Nanobody substitutions against the sensor protein FixL

The target was FixL, a bacterial sensor protein, in a construct that may cover just one of its domains. The site was a helical face together with a neighbouring short strand and loops, and the binder was a nanobody of 112 residues.

Target sequence: MASFDHEQLVAVIPDAVIVSGPDGRITFWNAAAERIFGFSAEEAIGQSLDLIIPERQRPAHWNGYEKTMQTGVTRYGTSLLKVPALHKDGSSLSIAFTVALMHDADGTISGIVAVVRDETERWQQDRELRRKLKELQAKVAE

Starting nanobody: EVQLVESGGGLVQAGGSLRLSCVASGITLGDGMLAWYRQPPGNERDWVATIVGSSKYYADSVKGRFTVSRDNAKNTLYLQMNSLEPEDTATYYCWDRRNDIWGQGTLVTVSS

A model of the two together, with the target as the first chain:
């Protein structure tokens, strides 16, 4: 009876866990997704992934999504993907994420899982450090 | 003009079959992501089936009864609906993801 509580595990994970179906609409949205993106699960479930994808990135995102659904495999494997995203208030986020595929009992894809970390603060810190390094390098070159 | 036009809806008794068609004009459907949705009276639009390339996906409520297919020579998406139930009563829409275009819908009514 030492069964592992998978529902609680996903609920407490501090990274966002999002699932979308064969039509590209959200079917699962954990508590971290609510915190990071600002949408409640009630608001997000049933919506297109466009909810959090900036317009400029949508063509590339959907091209990749279609290819995954067409081929049954993700081209990225376990590679970390880094992209901008949208918060509910319209502000820009910098996220890093990985994807996995879920399957029905008959072996067909039932969903695509994204595990998403908010890296907005790290990205901003990196930008500040790079700016400061350039200023110091310019001073040394004088 | 780019459009999708559904046809083949109608009144059918429970247990019956219908084949819906969705003909595209002004665009080529190709092997892109295409889907069928349905909107029951007084309810929101629900996903029914998706085809992308040769891969086919179905909502649980229609698995084993409905088949999505496409004929690229006729630029047409199909939905074969078998073993129809009164709960299948809805307006059925086709959708082309690449162009984000919907058809006008075709009404299917399943009587008991």
């Amino acid at each position: 009876m030492a069964s592992f509580d998978h529902e609680q595990l996903v609920a407490v994970i501090p990274d966002a866990v999002i699932v979308s179906g064969p039509d590209g609409r959200i079917t699962f949205w954990n508590a971290a997704a609510e915190r990071i993106f600002g949408f409640s699960a009630e608001e997000a479930i049933g919506q297109s992934l466009d909810l959090i994808i900036p317009e400029r990135q949508r063509p590339a995102h959907w091209n990749g999504y279609e290819k995954t659904m067409q081929t049954g495999v993700t081209r990225y494997g376990t590679s970390l993907l880094k992209v901008p995203a949208l918060h509910k208030d319209g502000s820009s986020l910098s996220i890093a994420f990985t994807v996995a595929l879920m399957h029905d009992a008959d072996g067909t894809i039932s969903g695509i899982v994204a595990v998403v970390r908010d890296e907005t603060e790290r990205w901003q810190q990196d930008r500040e450090l790079r700016r400061k390094l350039k200023e110091l390098q310019a001073k040394v070159a004088e | 003009e780019v459009q999708l036009v559904e046809s083949g809806g109608g009144l059918v008794q429970a247990g019956g079959s219908l084949r819906l068609s969705c003909v595209a004009s002004g665009i080529t459907l190709g092997d892109g992501m295409l889907a069928w949705y349905r909107q029951p009276p007084g309810n929101e639009r629900d996903w029914v089936a998706t085809i992308v390339g040769s891969s086919k996906y179905y909502a649980d409520s229609v698995k084993g009864r409905f088949t999505v297919s496409r004929d690229n020579a006729k630029n047409t998406l199909y939905l074969q609906m078998n073993s129809l139930e009164p709960e299948d009563t809805a307006t059925y829409y086709c959708w082309d993801r690449r162009n984000d275009i919907w058809g006008q819908g075709t009404l299917v009514t399943v009587s008991s």

Numbering runs sequentially along each chain and follows no antibody scheme. All structures and outcomes here came from computation, and none was measured in an assay.

In the starting model, the nanobody's M33, V52, S55 and Y57 lay along the target's helical stretch of Y65, E66, M69 and Q70, with Y57 also reaching the target's P22 and I109. In CDR3, R97 rested on the target's W62 and R98 paired with its E66. The framework took part too: Y37 and W47 met the target segment from P22 to R25, while K63 and D60 lay near the target's D104. Each step was made on, and compared with, the best design up to that point, called the parent sequence.

Step 1. The binder was modified through R97H, and its predicted affinity for the target fell. The CDR3 arginine had lain against the target's W62, as a long side chain with a flat, charged tip often does on an indole ring. With the shorter, mostly neutral histidine, the model found no reliable placement for the nanobody, so the cause could not be traced to a particular contact. The substitution was dropped.

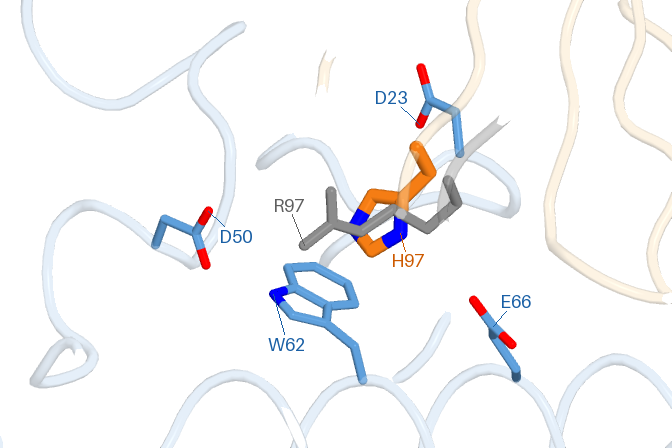
R97H near the target's D23, D50, W62 and E66, with the old side chain in gray, the new one in orange and target residues in blue. These views use one predicted model apiece and draw its polar contacts as dashes; the discussion ignores those that don't recur across predictions.

Step 2. R97S was expected to weaken the complex greatly. Serine is much too short to cover the target's W62 as arginine had, and the binding pose became uncertain. Lost coverage of the ring was a plausible reason, and R97 stayed.

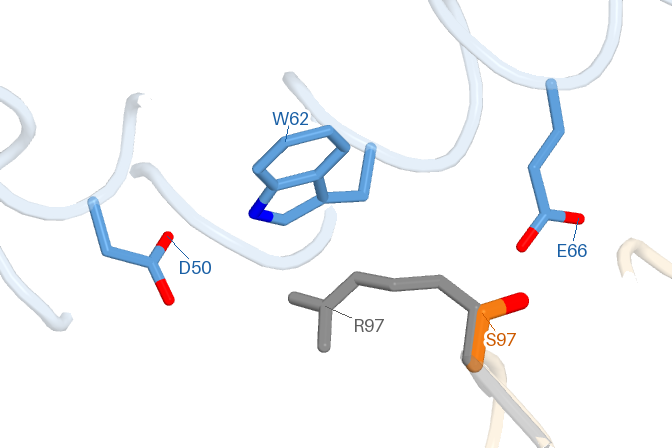
R97S laid onto the earlier design's pose, with the target's D50, W62 and E66.

Step 3. G53P sharply weakened predicted binding. This CDR2 glycine only grazed the target's Q70, yet the proline variant could not be placed with confidence. Proline restricts the backbone where glycine leaves it free, so it may have distorted the loop carrying the binder's V52, S55 and Y57. Glycine was retained.

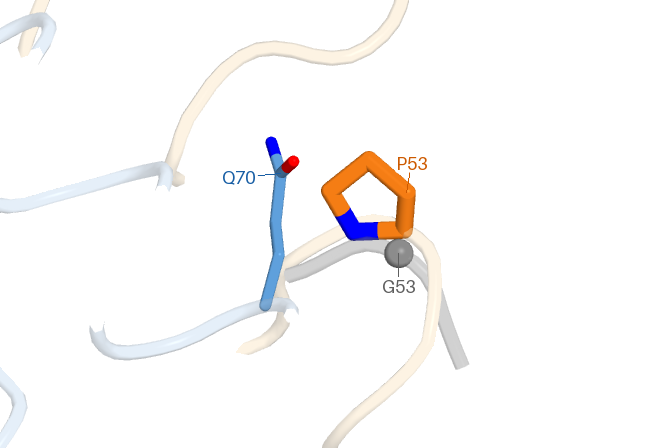
G53P beside the target's Q70.

Step 4. With Y57D, the binder's computed affinity dropped steeply. The CDR2 tyrosine had packed against the target's P22, M69 and I109 and hydrogen-bonded to the M69 backbone. Aspartate offered a short, charged group to this largely nonpolar patch and probably could replace neither role. No dependable pose emerged, and the parent sequence was unchanged.

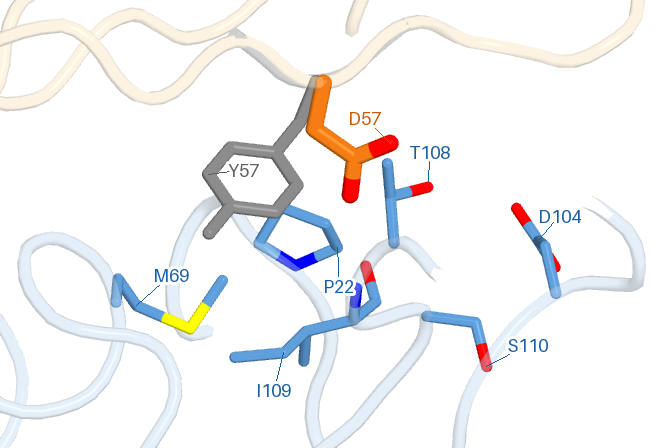
Y57D laid onto the earlier design's pose, with the target's P22, M69, D104, T108, I109 and S110.

Step 5. R97L was expected to weaken the complex. Leucine might seem a fair partner for the target's W62, but the arginine's contact gave way to an uncertain pose. Nonpolar bulk alone was apparently no substitute in this setting, and the substitution was discarded.

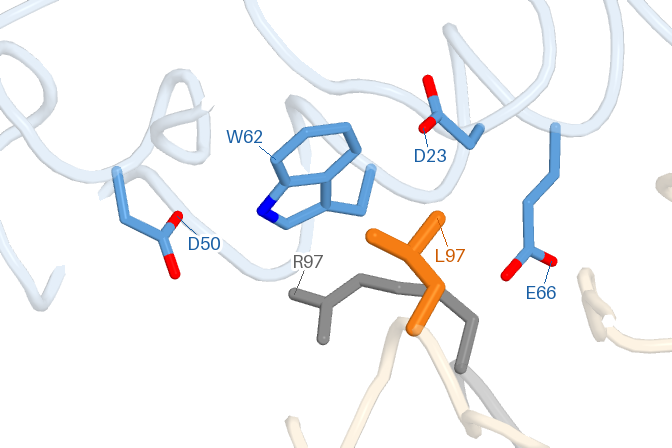
R97L with the target's D23, D50, W62 and E66.

Step 6. G32S had essentially no effect on predicted binding. The CDR1 glycine just brushed the target's E66, and serine did the same. There seemed to be room for a small, neutral side chain but little for it to gain, so the parent sequence kept glycine.

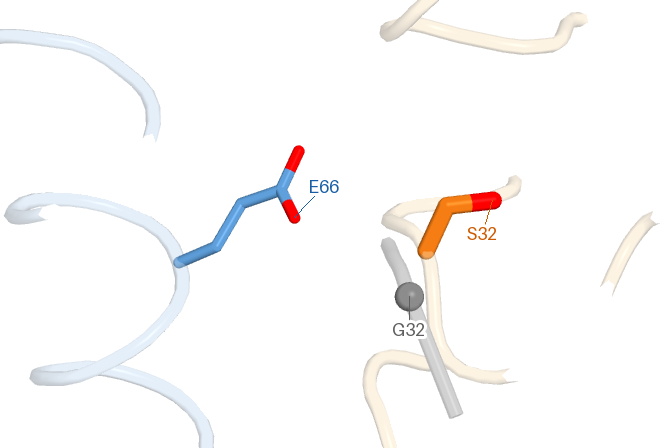
G32S next to the target's E66.

Step 7. After T50F, the modelled affinity fell a long way. The binder's T50, in CDR2, had made only light contact with the target's P22 and D23, and phenylalanine left the complex without a convincing pose. Light contact need not mean free space: the large ring may have crowded a segment already held by the binder's Y37 and W47. Threonine stayed.

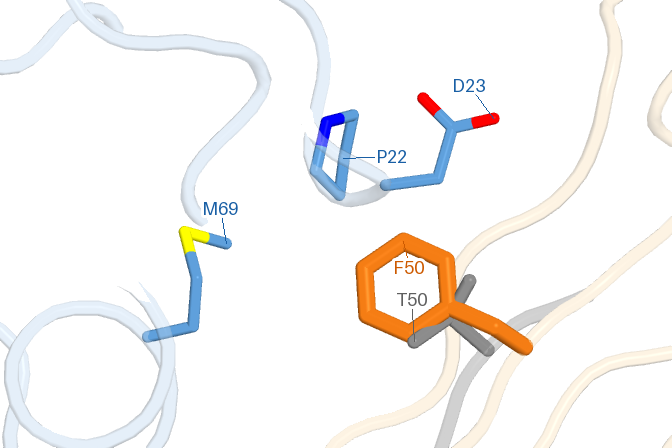
T50F with the target's P22, D23 and M69.

Step 8. D100Y was expected to strengthen the complex. The CDR3 aspartate had made no consistent contact with the target, whereas tyrosine reached the target's D50 and hydrogen-bonded to it. Elsewhere, the binder's M33 gained packing against the target's D23. The likely benefit was that a longer side chain with a hydroxyl donor suited a carboxylate that another acid could only repel. D100Y was carried forward into the parent sequence.

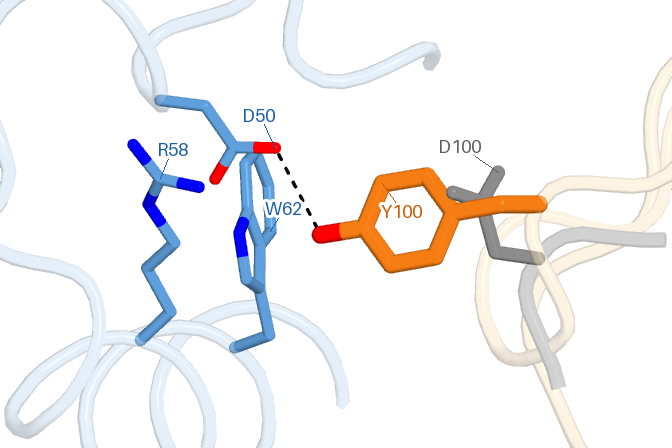
D100Y with the target's D50, R58 and W62.

Step 9. Y57I greatly weakened predicted binding. Isoleucine kept nonpolar character for the target's P22, M69 and I109, but lacked the ring, the reach and the hydroxyl of tyrosine. The pose was no longer well defined, suggesting that this patch needed more than a greasy side chain. Y57 was kept.

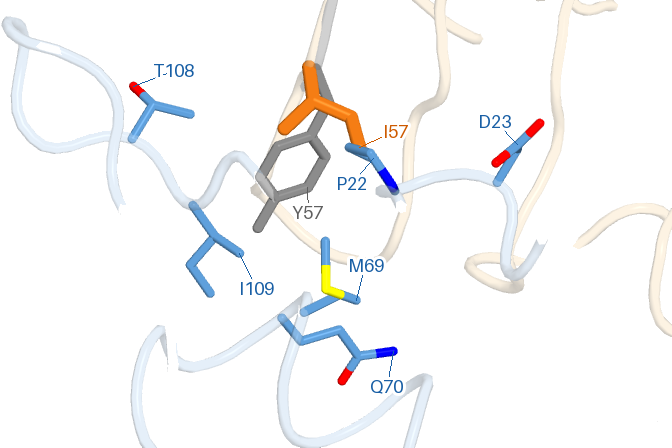
Y57I laid onto the earlier design's pose, with the target's P22, D23, M69, Q70, T108 and I109.

Step 10. The binder was altered by V52T, and its predicted affinity fell sharply. The CDR2 valine had nestled against the target's E66, M69 and Q70, while the threonine variant had no trustworthy pose. The two side chains are nearly the same shape, so the probable cost lay in putting a hydroxyl where a methyl had packed against the helix. Valine remained.

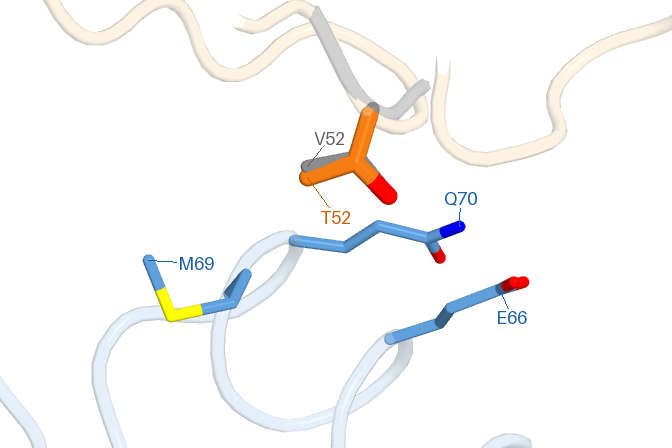
V52T laid onto the earlier design's pose, with the target's E66, M69 and Q70.

Step 11. Y57E was expected to leave the complex much weaker. Glutamate reaches further than aspartate, but it still brought a charge to the target's P22, M69 and I109, and it would have no side-chain hydrogen to donate to the M69 backbone. The model could not settle on a pose, and the substitution was dropped.

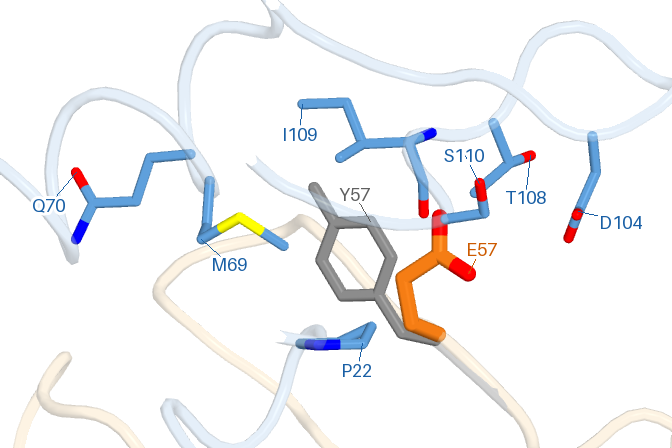
Y57E laid onto the earlier design's pose, with the target's P22, M69, Q70, D104, T108, I109 and S110.

Step 12. Y57R also weakened computed binding by a wide margin. Arginine has length and hydrogen-bond donors, yet no reliable pose replaced the tyrosine's packing and its bond to the target's M69. Since either sign of charge had fared badly, the patch seemed to prefer a neutral side chain with a well-placed donor. The parent sequence stood.

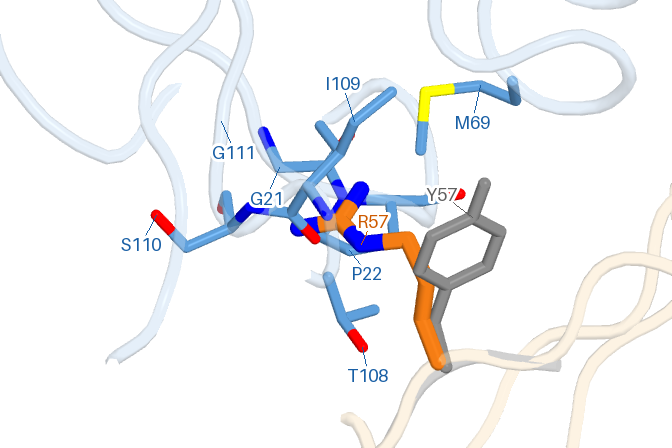
Y57R laid onto the earlier design's pose, with the target's G21, P22, M69, T108, I109, S110 and G111.

Step 13. With S55M, the predicted affinity rose. The CDR2 serine had hydrogen-bonded to the backbone of the target's Q70, and methionine traded that bond for packing against the same residue. A salt bridge that the binder's R97 made with the target's E66 in the parent sequence was also lost. The added surface contact presumably outweighed both, perhaps because water competes well for exposed polar groups. S55M joined D100Y in the parent sequence.

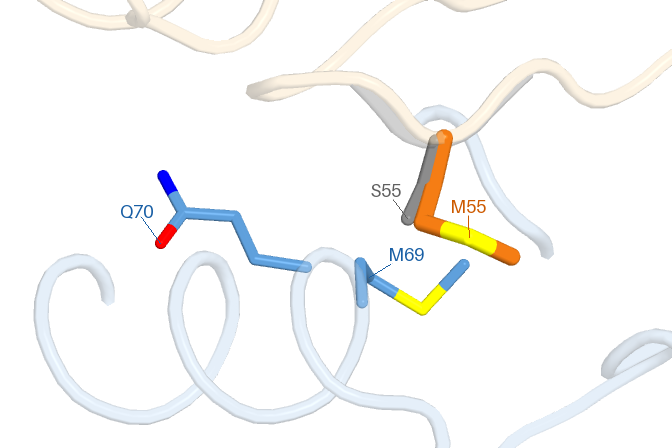
S55M with the target's M69 and Q70.

Step 14. R97H, now made alongside D100Y and S55M, was expected to strengthen the complex. In this parent sequence the arginine still lay on the target's W62, but it sat close to the like charge of the target's R25 and no longer paired with E66. Histidine kept the W62 contact without that repulsion. The reversal from step 1 suggested that the arginine's charge had become a liability in its new surroundings, though which earlier substitution made the difference was not isolated. R97H was carried forward.

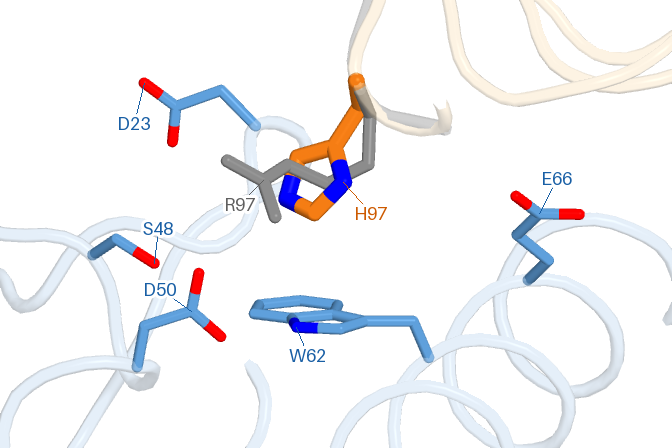
R97H with the target's D23, S48, D50, W62 and E66.

Step 15. Y57F strongly weakened predicted binding. This variant did hold a pose, with the ring still against the target's P22 and M69, although it touched T108 in place of I109. The hydrogen bond to the M69 backbone was gone. Because phenylalanine differs from tyrosine only by the hydroxyl, this was the clearest sign that the group mattered, probably both as a donor and in positioning the ring. Tyrosine stayed.

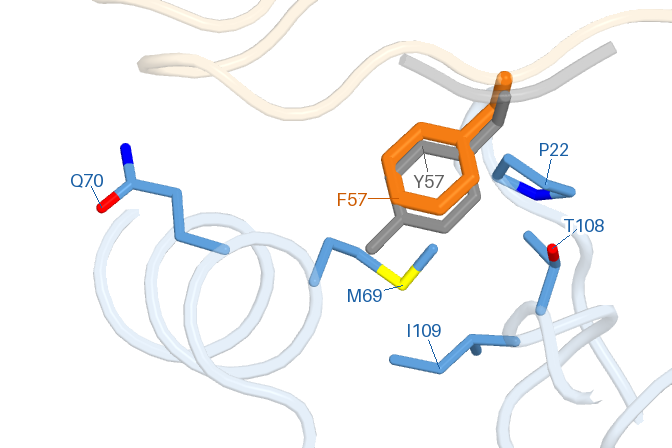
Y57F with the target's P22, M69, Q70, T108 and I109.

Step 16. Y57L brought a large fall in modelled affinity. Leucine could supply neither a flat ring for the target's P22, M69 and I109 nor a donor for the M69 backbone, and the nanobody's placement became uncertain. The result matched that for isoleucine, and the substitution was discarded.

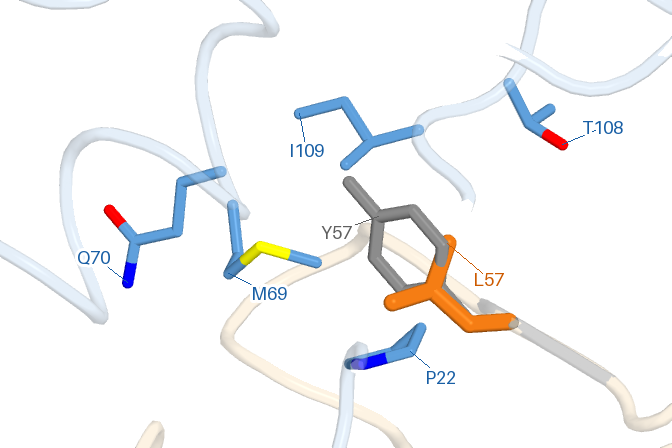
Y57L laid onto the earlier design's pose, with the target's P22, M69, Q70, T108 and I109.

Step 17. R98L was expected to weaken the complex severely. This CDR3 arginine had both packed against the target's E66 and formed a salt bridge with it. Leucine could not pair with the carboxylate, and no credible pose was found. Unlike the charge at neighbouring position 97, this one appeared to be needed, and R98 was retained.

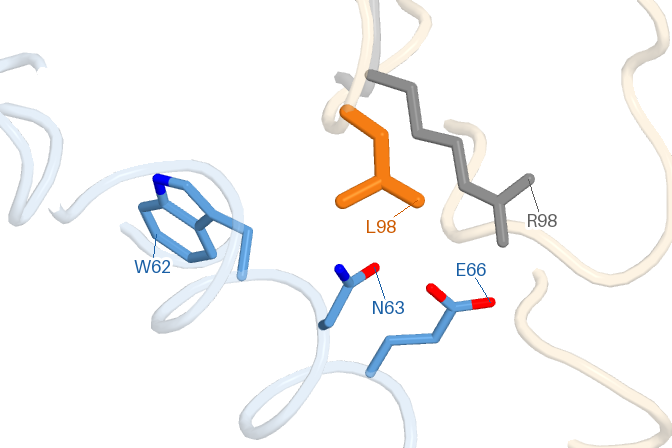
R98L with the target's W62, N63 and E66.

Step 18. G32E greatly weakened predicted binding. Like glycine, the glutamate only skimmed the target's E66, but the binder's T50 lost its packing on the target's P22, and R98 lost its packing on E66. Serine had been tolerated here in an earlier parent sequence, so the larger size or the negative charge near E66 may have nudged the interface out of position. The substitution was dropped.

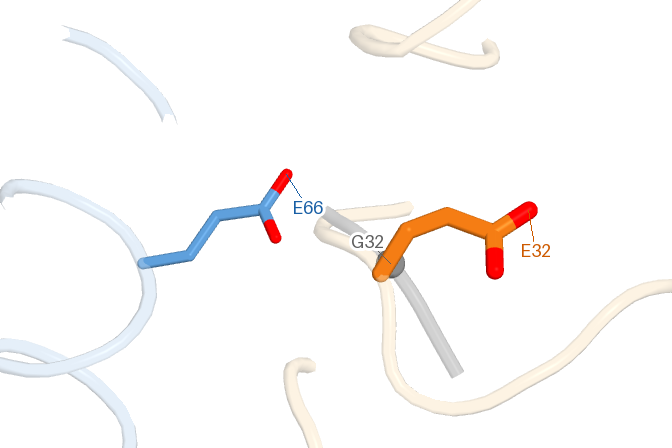
G32E next to the target's E66.

The best design overall was the one from step 14, carrying S55M, R97H and D100Y. It was predicted to bind far better than the starting nanobody, with moderate confidence in the modelled interface.

Final nanobody: EVQLVESGGGLVQAGGSLRLSCVASGITLGDGMLAWYRQPPGNERDWVATIVGSMKYYADSVKGRFTVSRDNAKNTLYLQMNSLEPEDTATYYCWDHRNYIWGQGTLVTVSS

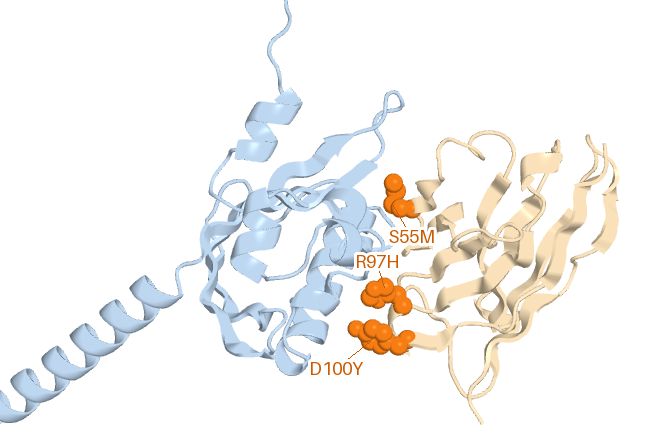
The whole final complex, with the target in pale blue, the binder in pale orange and the side chains that differ from the start as orange spheres.

For this target, the predictions favored a closely fitted CDR2. Binder position 57 needed tyrosine, with its ring on the target's P22, M69 and I109 and its hydroxyl available to the M69 backbone. Valine at 52 and methionine at 55 gave nonpolar packing along the target's helix from E66 to Q70. In CDR3, the favored residues were arginine at 98 for the target's E66, tyrosine at 100 for its D50, and histidine at 97 for its W62, the last only once the other two substitutions were present. The binder's M33, Y37, W47 and K63 also made modelled contacts, but were never varied.

The predictions disfavored every replacement tried for the binder's Y57, even phenylalanine, along with a hydroxyl at 52, serine or leucine at 97, and loss of the positive charge at 98. They also argued for keeping the lightly touching positions small, avoiding an acid at 32, a bulky ring at 50 and proline at 53.